The target is an ArsR family transcriptional regulator from Candidatus Bathyarchaeota archaeon.

Target sequence: MRFPAASGEKAKFQVAPKKRKGSELSVFKGREARLNRAIFEILATFSPQTKRELQKKVSKRRDLRGTYYASISKRMNCLETAGYVKEVKRERIKVESRASDYELRPKAHLAMTLDSITAENLLDVATDNSASILLLAIVNAIMSDG

Starting antibody Fv, numbered sequentially along each chain: VH: EVQLVESGGGLVQPGGSLRLSCAASGFTFDYLAMSWVRQAPGKGLEWVSVIGNFGDILYADSVKGRFTISRHNSKNTLYLQMNSLRAEDTAVYYCARFDPGLDVWGQGTTVTVSS VL: DIVMTQSPSFLSASVGDRVTITCRASQGIDDDLAWYQQKPGKAPKLLIYAADTLESGVPSRFSGSGSGTEFTLTISSLQPEDFATYYCQQQDPDPPHTFGQGTKLEIK

Folding the sequences together gives this model.
């Protein structure tokens, strides 16, 4: 979706840089940020997935080739403990497939959304009173809980 | 030019220790898995160890508990600490990068374990 | 561990011949297979990755095929510089990334 061009000035579409630097969200900070983001994107598209299926898809990404199962397993355990993913059952006929399947929890969807939105973008889309009031209530609950 | 250069090989007695280094240049070291592969005289290639781009480490059973792979990304250097060396560890040791396939290899450094 | 078995172990051929080397995995590895060429006293050189993708700078007379458990390296018209030892390696996401035992290709 494109932002509307400013009247009287040359139209510019401002998009986040090709490579993201520095995020406010801890799940997207530091050394593991690229792996966490890739896992979220894959699970948003191909839910549910086993750790093996995730590893195969992660390792096909240009900047994540050479990511082995141990890294995926450790990362998934951390993400599950942090409340971003959960184990689910997929209907499987084949007995040979005993690996656990995983999907995103709502917290992961929220994190991806929050990371893509600036405060200005958030205010721009809060165009109706109900949406603004709901958003304010959520923010206030977060800030008061600490 | 993309290069890997191994060093630190030599003659060592059984039970001894040796540290191999692999200096990388001409590419971004931080995002690629790095491997050690060895070749005993007159024999085929044997995978020894890998360190992934997120620090996951795996070893061949024949070296597990005795060898330690590590990397120092800011120095573009891969290491293999070899302890409790045995005669069967005698080989040329290569470092190699994965991208995909082991597309760049060093020239190898020779380790000889002998009395 | 996945065992990689190459055949033949030794091959004698003439310049201009079509040469085929096979590699069999003890378990399915999809297309996660690489081929290497090694000349005496030198490090191995990557020829093929992902079973059939030619590495940059490798002559087009080299080709790879196969998936699952059976893989083939083909040299369509053998050149003098192709006499070497050839190795396959499985690169299934999990190590160990085991090698085949090698195929020595010599001039007839």
């Amino acid at each position: 979706m494109r932002f509307p061009a400013a009247s009287g000035e040359k139209a510019k579409f401002q998009v986040a840089p090709k490579k993201r630097k520095g995020s406010e969200l801890s799940v997207f900070k530091g050394r593991e940020a690229r792996l966490n983001r890739a896992i979220f994107e894959i699970l948003a598209t191909f839910s549910p997935q086993t750790k093996r299926e995730l590893q195969k898809k992660v390792s096909k990404r240009r900047d994540l080739r050479g990511t082995y199962y141990a890294s995926i397993s450790k990362r998934m355990n951390c993400l599950e403990t942090a409340g971003y993913v959960k184990e689910v059952k997929r209907e499987r006929i084949k007995v040979e497939s005993r690996a656990s399947d995983y999907e995103l929890r709502p917290k992961a969807h929220l994190a991806m959304t929050l990371d893509s939105i600036t405060a200005e973008n958030l205010l721009d889309v809060a165009t109706d009173n109900s949406a603004s009031i709901l958003l304010l209530a959520i923010v206030n609950a977060i800030m008061s809980d600490g | 030019e993309v290069q890997l250069v191994e060093s630190g090989g030599g003659l060592v007695q059984p039970g001894g220790s040796l540290r191999l280094s692999c200096a990388a240049s001409g590419f971004t070291f931080d995002y690629l898995a790095m491997s050690w592969v060895r070749q005993a005289p007159g024999k085929g290639l044997e995978w020894v160890s890998v360190i992934g781009n997120f620090g996951d480490i795996l070893y061949a059973d024949s070296v597990k508990g005795r060898f330690t792979i590590s990397r120092h990304n800011s120095k573009n250097t891969l290491y293999l600490q070899m302890n409790s060396l045995r005669a069967e560890d005698t080989a040329v040791y290569y470092c190699a990068r994965f991208d995909p396939g082991l597309d760049v290899w060093g020239q190898g450094t020779t380790v000889t374990v002998s009395s | 561990d996945i065992v990689m078995t190459q055949s033949p172990s030794f091959l004698s051929a003439s310049v201009g011949d079509r040469v085929t080397i096979t590699c069999r995995a003890s378990q399915g590895i999809d297309d996660d297979l690489a081929w290497y060429q090694q000349k005496p006293g030198k490090a191995p050189k990557l020829l093929i990755y992902a079973a059939d993708t030619l590495e940059s700078g490798v002559p087009s007379r080299f080709s790879g095929s196969g998936s699952g458990t059976e893989f083939t390296l083909t040299i369509s018209s053998l050149q003098p510089e192709d006499f070497a030892t050839y190795y396959c390696q499985q690169q299934d996401p999990d190590p160990p990334h085991t090698f085949g035992q090698g195929t020595k290709l010599e001039i007839k």

All structures and outcomes here are predicted by computation, and none has been checked in the laboratory.

What happens with L:P93E, in CDR3 of the antibody's light chain (L:)?

Result: Computed binding falls sharply. The proline rests against target Q55 and K56, but the variant cannot be placed reliably on the target. An acid beside a lysine looks reasonable, so these contacts do not explain the loss. The starting design remains the parent sequence, the best so far and the basis for the next trial.

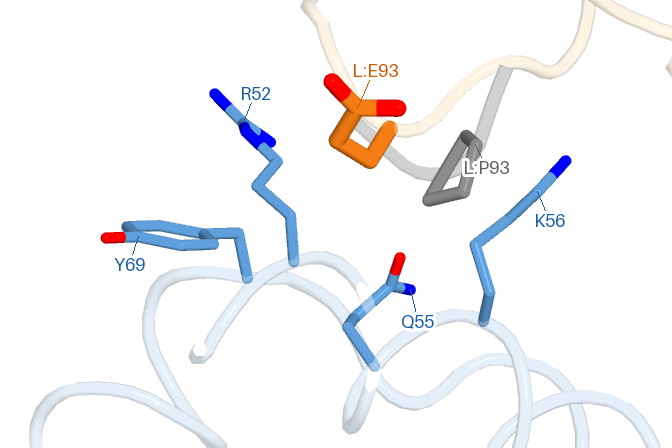
L:P93E is laid onto the parent's pose near target R52, Q55, K56 and Y69, with the old side chain gray, the new one orange and target residues blue. Dashes in these pictures mark polar contacts in a single prediction; only those that persist from model to model count as bonds in the text.

How does H:A33L/F54W/P100G fare, with a substitution in each CDR of the heavy chain (H:)?

Result: The predicted effect is strongly negative. In the parent sequence, H:A33 grazes target G66 and Y68, H:F54 lies against L35, L64 and T67, and H:P100 meets R65. The variant has no dependable pose. Crowding by larger side chains or loosening of the loop by glycine could be responsible, but this trial cannot separate them.

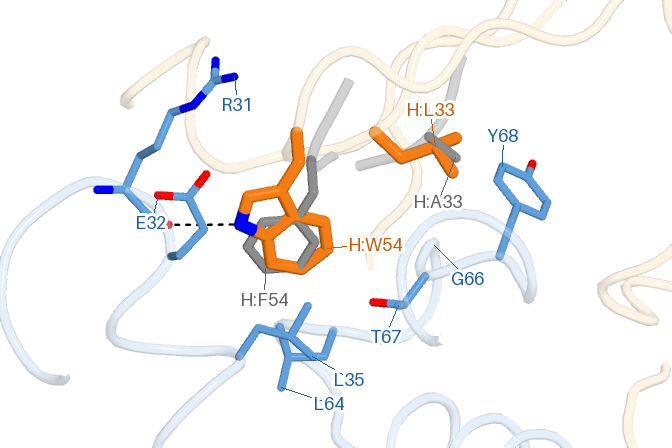
H:F54W and H:A33L are shown with target residues including L35, L64, G66, T67 and Y68.

What does L:T53Y do in CDR-L2?

Result: Computed binding goes down. The threonine has no stable contact with the target, and the tyrosine variant's placement is uncertain, so the contacts offer no explanation.

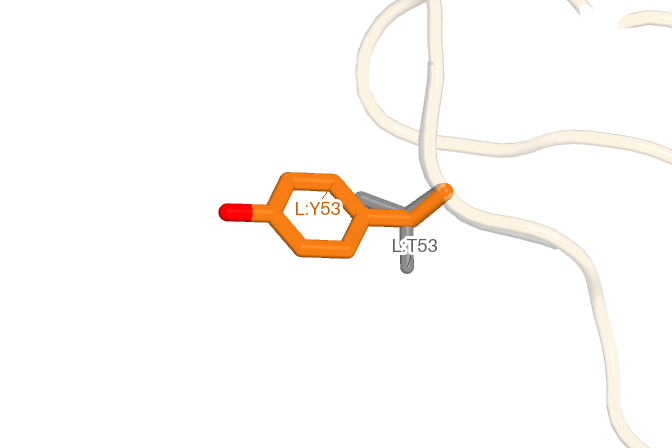
L:T53Y is laid onto the parent's pose, with no target residue close enough to draw.

What about H:P100V in CDR-H3?

Result: Computed binding goes up, and this variant becomes the parent sequence. Where proline leans on target R65, valine makes a hydrogen bond to it through its backbone. Proline lacks a backbone NH and restricts loop shape, so replacing it may allow a better fit. Elsewhere, H:D99 gains a salt bridge with target R62, and H:D56 a hydrogen bond to the backbone of target S71.

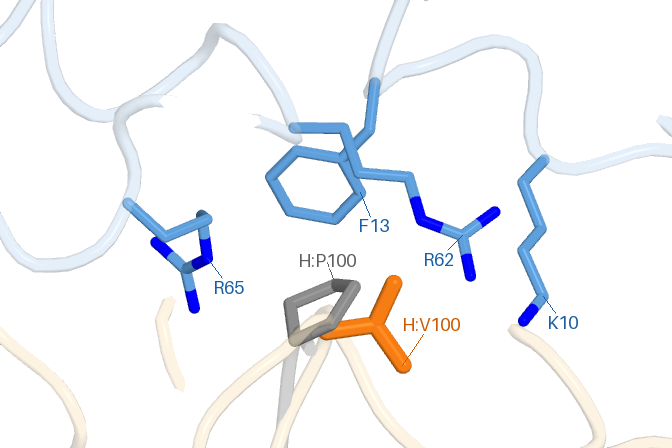
H:P100V is shown near target K10, F13, R62 and R65, with the old binder laid onto the new pose.

What comes of combining H:L58Y/L:T53Y/L:P93E?

Result: The predicted effect is positive, and all three substitutions are carried forward. H:Y58 in CDR-H2 sits against target Y68, as the leucine does, while L:Y53 has no lasting contact. L:E93 trades proline's contacts with target Q55, K56 and S59 for packing and salt bridges with R52 and K56, a plausible match for this basic helix. Nearby, L:D94 loses a hydrogen bond to target Q55 but gains contact with Y68.

Both light-chain substitutions lower computed binding when made alone in the starting design. Their effects may therefore depend on the surrounding sequence, and no single change can take the credit here.

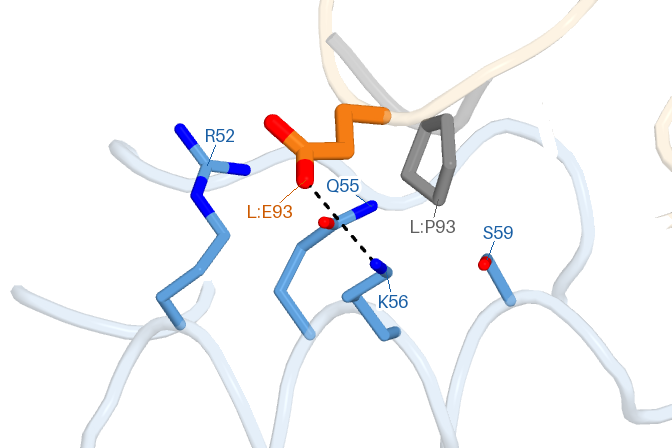
L:P93E is shown with target R52, Q55, K56 and S59.

How does the design respond to L:D94Y in CDR-L3?

Result: Computed binding drops steeply. The aspartate forms a salt bridge with target R52, lies against Y68 and Y69, and hydrogen-bonds to the Y69 backbone. No trustworthy pose emerges with tyrosine, which probably cannot reproduce the interactions of a compact, charged carboxylate.

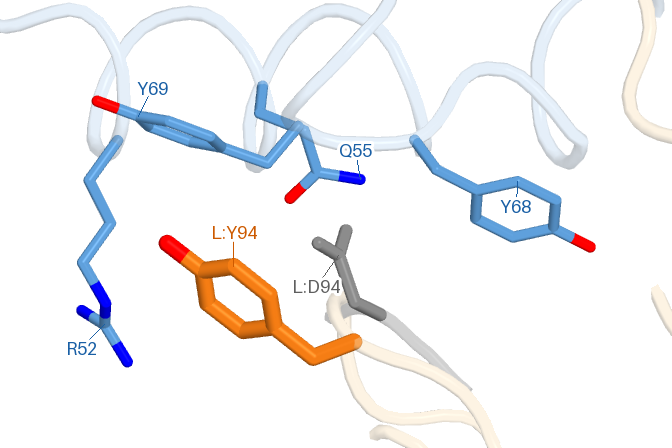
L:D94Y is shown with target R52, Q55, Y68 and Y69.

And L:Q91D, in the same loop?

Result: Computed binding is essentially unchanged, so the parent sequence keeps its glutamine. A hydrogen bond to target R65 becomes a salt bridge, and L:D92 gains a salt bridge with target K56. The cost of stripping water from charged groups may offset their attraction.

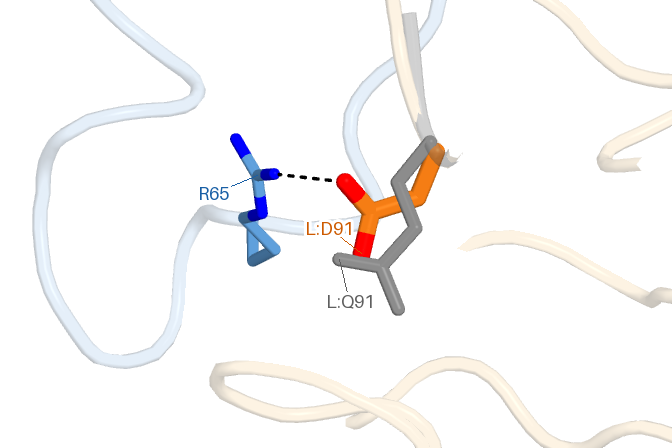
L:Q91D is shown beside target R65, with the old binder laid onto the new pose.

What is the effect of H:Y58I/H:V100P/L:E93L?

Result: There is a large fall in computed binding, and the variant's pose is unresolved. The substitutions remove the aromatic ring beside target Y68, restore proline where valine now touches target R62, and take away the acid paired with target R52 and K56. Reversing the helpful H:P100V plausibly contributes, but its share is unknown.

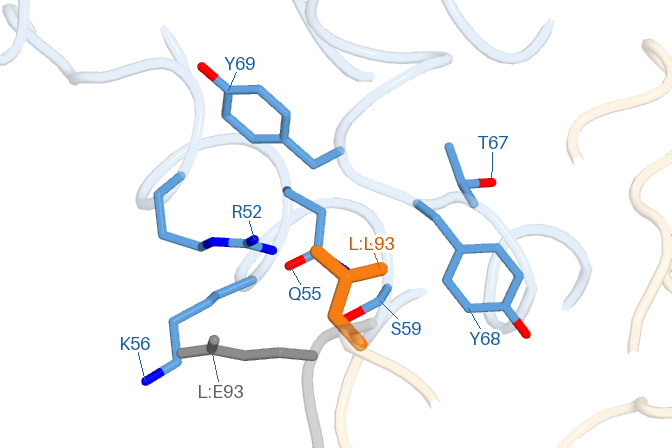
L:E93L is laid onto the parent's pose among target residues including R52, Q55, K56 and S59.

What does L:D94S do?

Result: The predicted effect is strongly negative. Serine hydrogen-bonds to target R52, but lacks aspartate's salt bridge and its contacts with target Y68 and Y69. Other contacts shift too: L:D31 gains a salt bridge with target K12, while L:D32 loses its own with target R65. Since both a small and a large neutral replacement fare badly, the carboxylate itself probably matters.

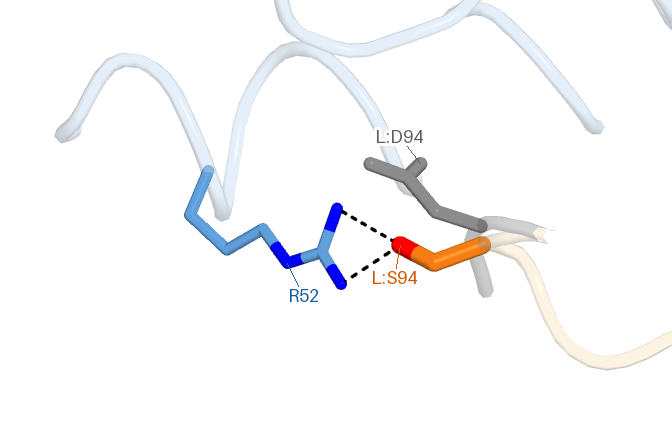
L:D94S is shown beside target R52, with the old binder laid onto the new pose.

How does H:A33F/Y58F/D99E compare with the parent sequence?

Result: Computed binding is far lower, with no reliable structure to inspect. Phenylalanine adds bulk where H:A33 just reaches target G66, and H:Y58 loses its hydroxyl beside target Y68. H:D99, which pairs with target R62 but also lies near the like-charged D63, grows longer. Crowding or repulsion is possible, though neither is isolated.

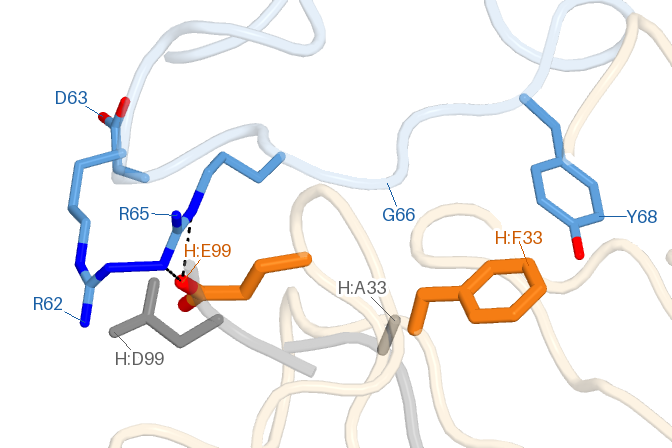
H:D99E and H:A33F are shown with target R62, D63, R65, G66 and Y68.

What if L:E93D shortens this CDR-L3 acid?

Result: The predicted effect is about neutral, and glutamate stays. Aspartate keeps the salt bridge with target K56 but not with R52. Meanwhile, L:Y49 and L:A50 meet target F3, and L:D52 pairs with target R2. Either reaching R52 from here matters little or the new contacts compensate.

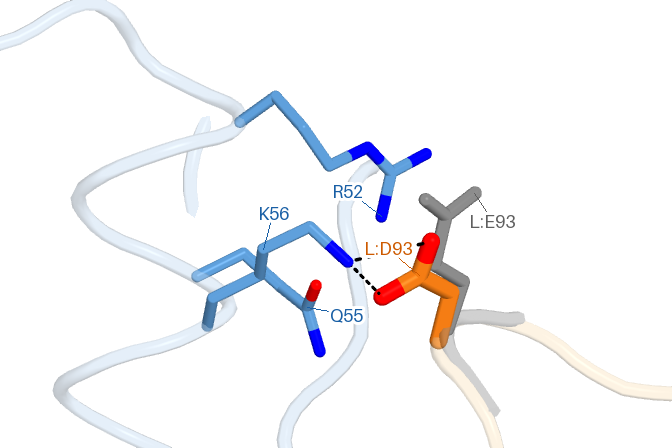
L:E93D is shown near target R52, Q55 and K56, with the old binder laid onto the new pose.

What follows from H:L32Y/L:D30E/L:Q91D?

Result: Computed binding rises, and all three substitutions join the parent sequence. In CDR-H1, H:Y32 brushes target R62, whereas leucine brushes D63. In CDR-L1, L:E30 preserves the salt bridge with target K56, while L:D91 again turns a hydrogen bond with target R65 into a salt bridge.

The heavy chain also resettles, gaining contacts with target D63, L64 and A70 and losing some with G66, T67 and S71. L:Q91D alone is neutral, so the gain presumably involves the other substitutions, separately or in combination with it.

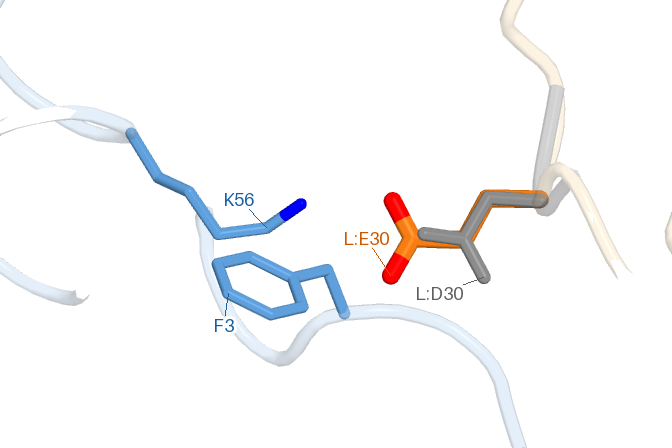
L:D30E is shown near target F3 and K56, with the old binder laid onto the new pose.

What happens when L:E93G removes the side chain altogether?

Result: Computed binding holds roughly level, and the substitution is not kept. Glutamate's salt bridge with target K56 gives way to glancing contacts with Q55, K56 and Y68. L:D32 now pairs with that lysine, which suggests that neighboring acids can cover for each other.

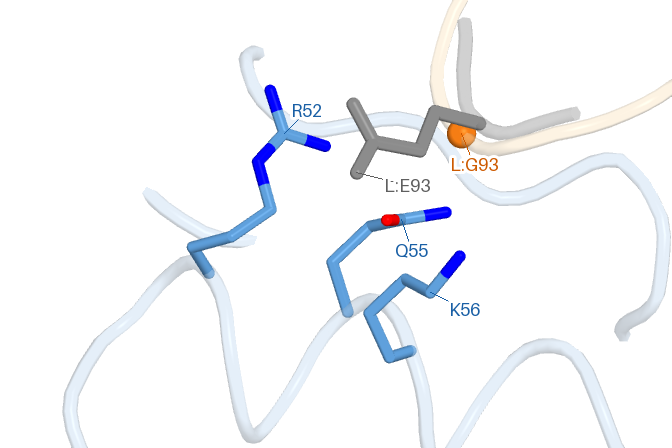
L:E93G is shown with target R52, Q55 and K56.

How does H:F98D fare in CDR-H3?

Result: Computed binding goes down by a wide margin. Phenylalanine lies against target R65, whereas aspartate only skims R65 and Y68 and forms no salt bridge. H:N53 also loses contact with target L64, and H:D56 its packing with target Y68 and A70, although L:D31 and L:D32 gain salt bridges with target K60. The ring probably offers the arginine a broad surface that a short acid cannot.

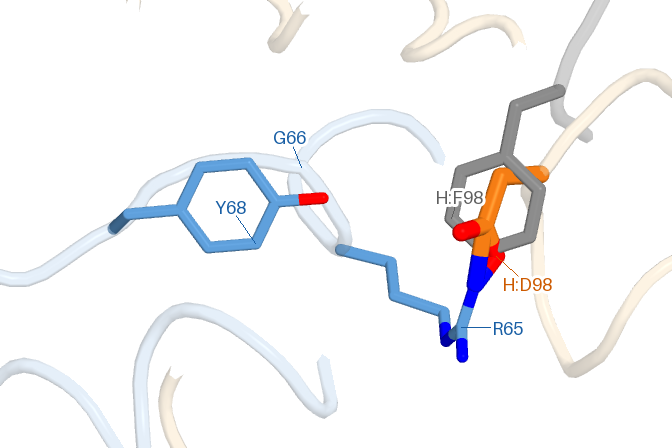
H:F98D is shown with target R65, G66 and Y68.

What does H:A33Q/H:F54K/L:A50Y bring?

Result: The predicted effect is heavily negative, and the variant's position on the target is uncertain. In the parent sequence, H:A33 lightly touches target G66 and Y68, H:F54 nestles among R31, E32, L35, L64 and T67, and L:A50 meets K12. Lysine may suit the leucine-lined patch poorly, but added bulk at either alanine could also matter.

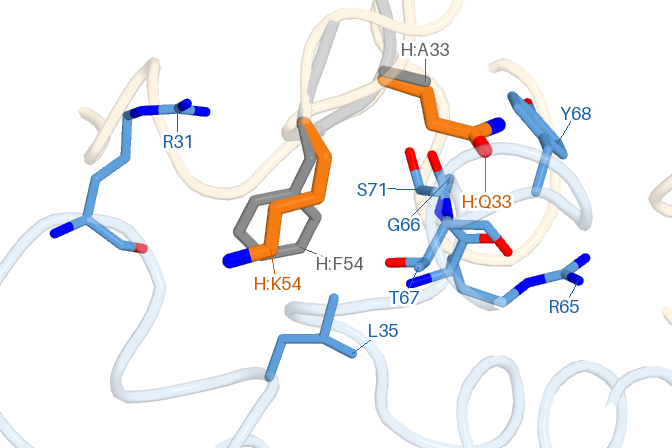
H:F54K and H:A33Q are laid onto the parent's pose among target residues including R31, L35, G66, T67 and Y68.

The best design overall carries H:L32Y/L58Y/P100V and L:D30E/T53Y/Q91D/P93E. Its computed binding is far above that of the start, and its interface is predicted with moderate confidence.

Final sequence: VH: EVQLVESGGGLVQPGGSLRLSCAASGFTFDYYAMSWVRQAPGKGLEWVSVIGNFGDIYYADSVKGRFTISRHNSKNTLYLQMNSLRAEDTAVYYCARFDVGLDVWGQGTTVTVSS VL: DIVMTQSPSFLSASVGDRVTITCRASQGIEDDLAWYQQKPGKAPKLLIYAADYLESGVPSRFSGSGSGTEFTLTISSLQPEDFATYYCQQDDEDPPHTFGQGTKLEIK

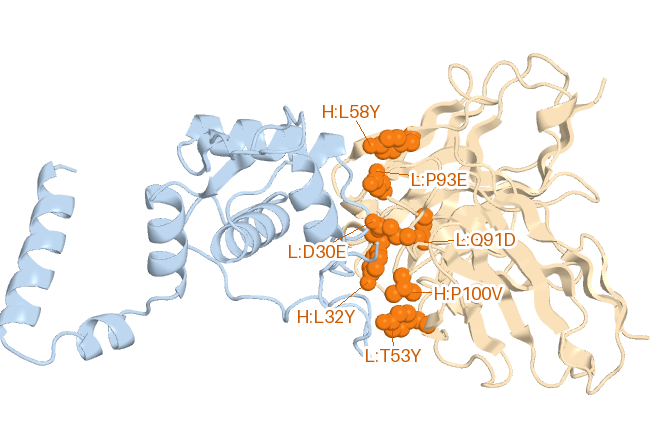
The final complex is shown with the target pale blue, the binder pale orange and side chains that differ from the start as orange spheres.

Against this target, the predictions favor acidic light-chain loops facing basic residues. The clearest preference is aspartate at L:94, which engages target R52, Y68 and the Y69 backbone. L:E30 and L:E93 pair with target K56, and L:D91 with target R65, although L:93 tolerates aspartate or glycine and the charge at L:91 brings no gain alone.

In CDR-H3, they favor phenylalanine at H:98 against target R65, and valine over proline at H:100, next to the salt bridge from H:D99 to target R62. In CDR-H2, the modelled interface uses aromatic H:F54 on target L35 and L64, aromatic H:Y58 on target Y68, and small polar H:N53 and H:D56 for hydrogen bonds to the target backbone, though no trial isolates these roles.

The predictions argue against neutral replacements for L:D94 and against trading the H:F98 ring for an acid simply because an arginine is near. Enlarging H:A33 or replacing H:F54 also looks risky, but those changes appear only alongside other substitutions.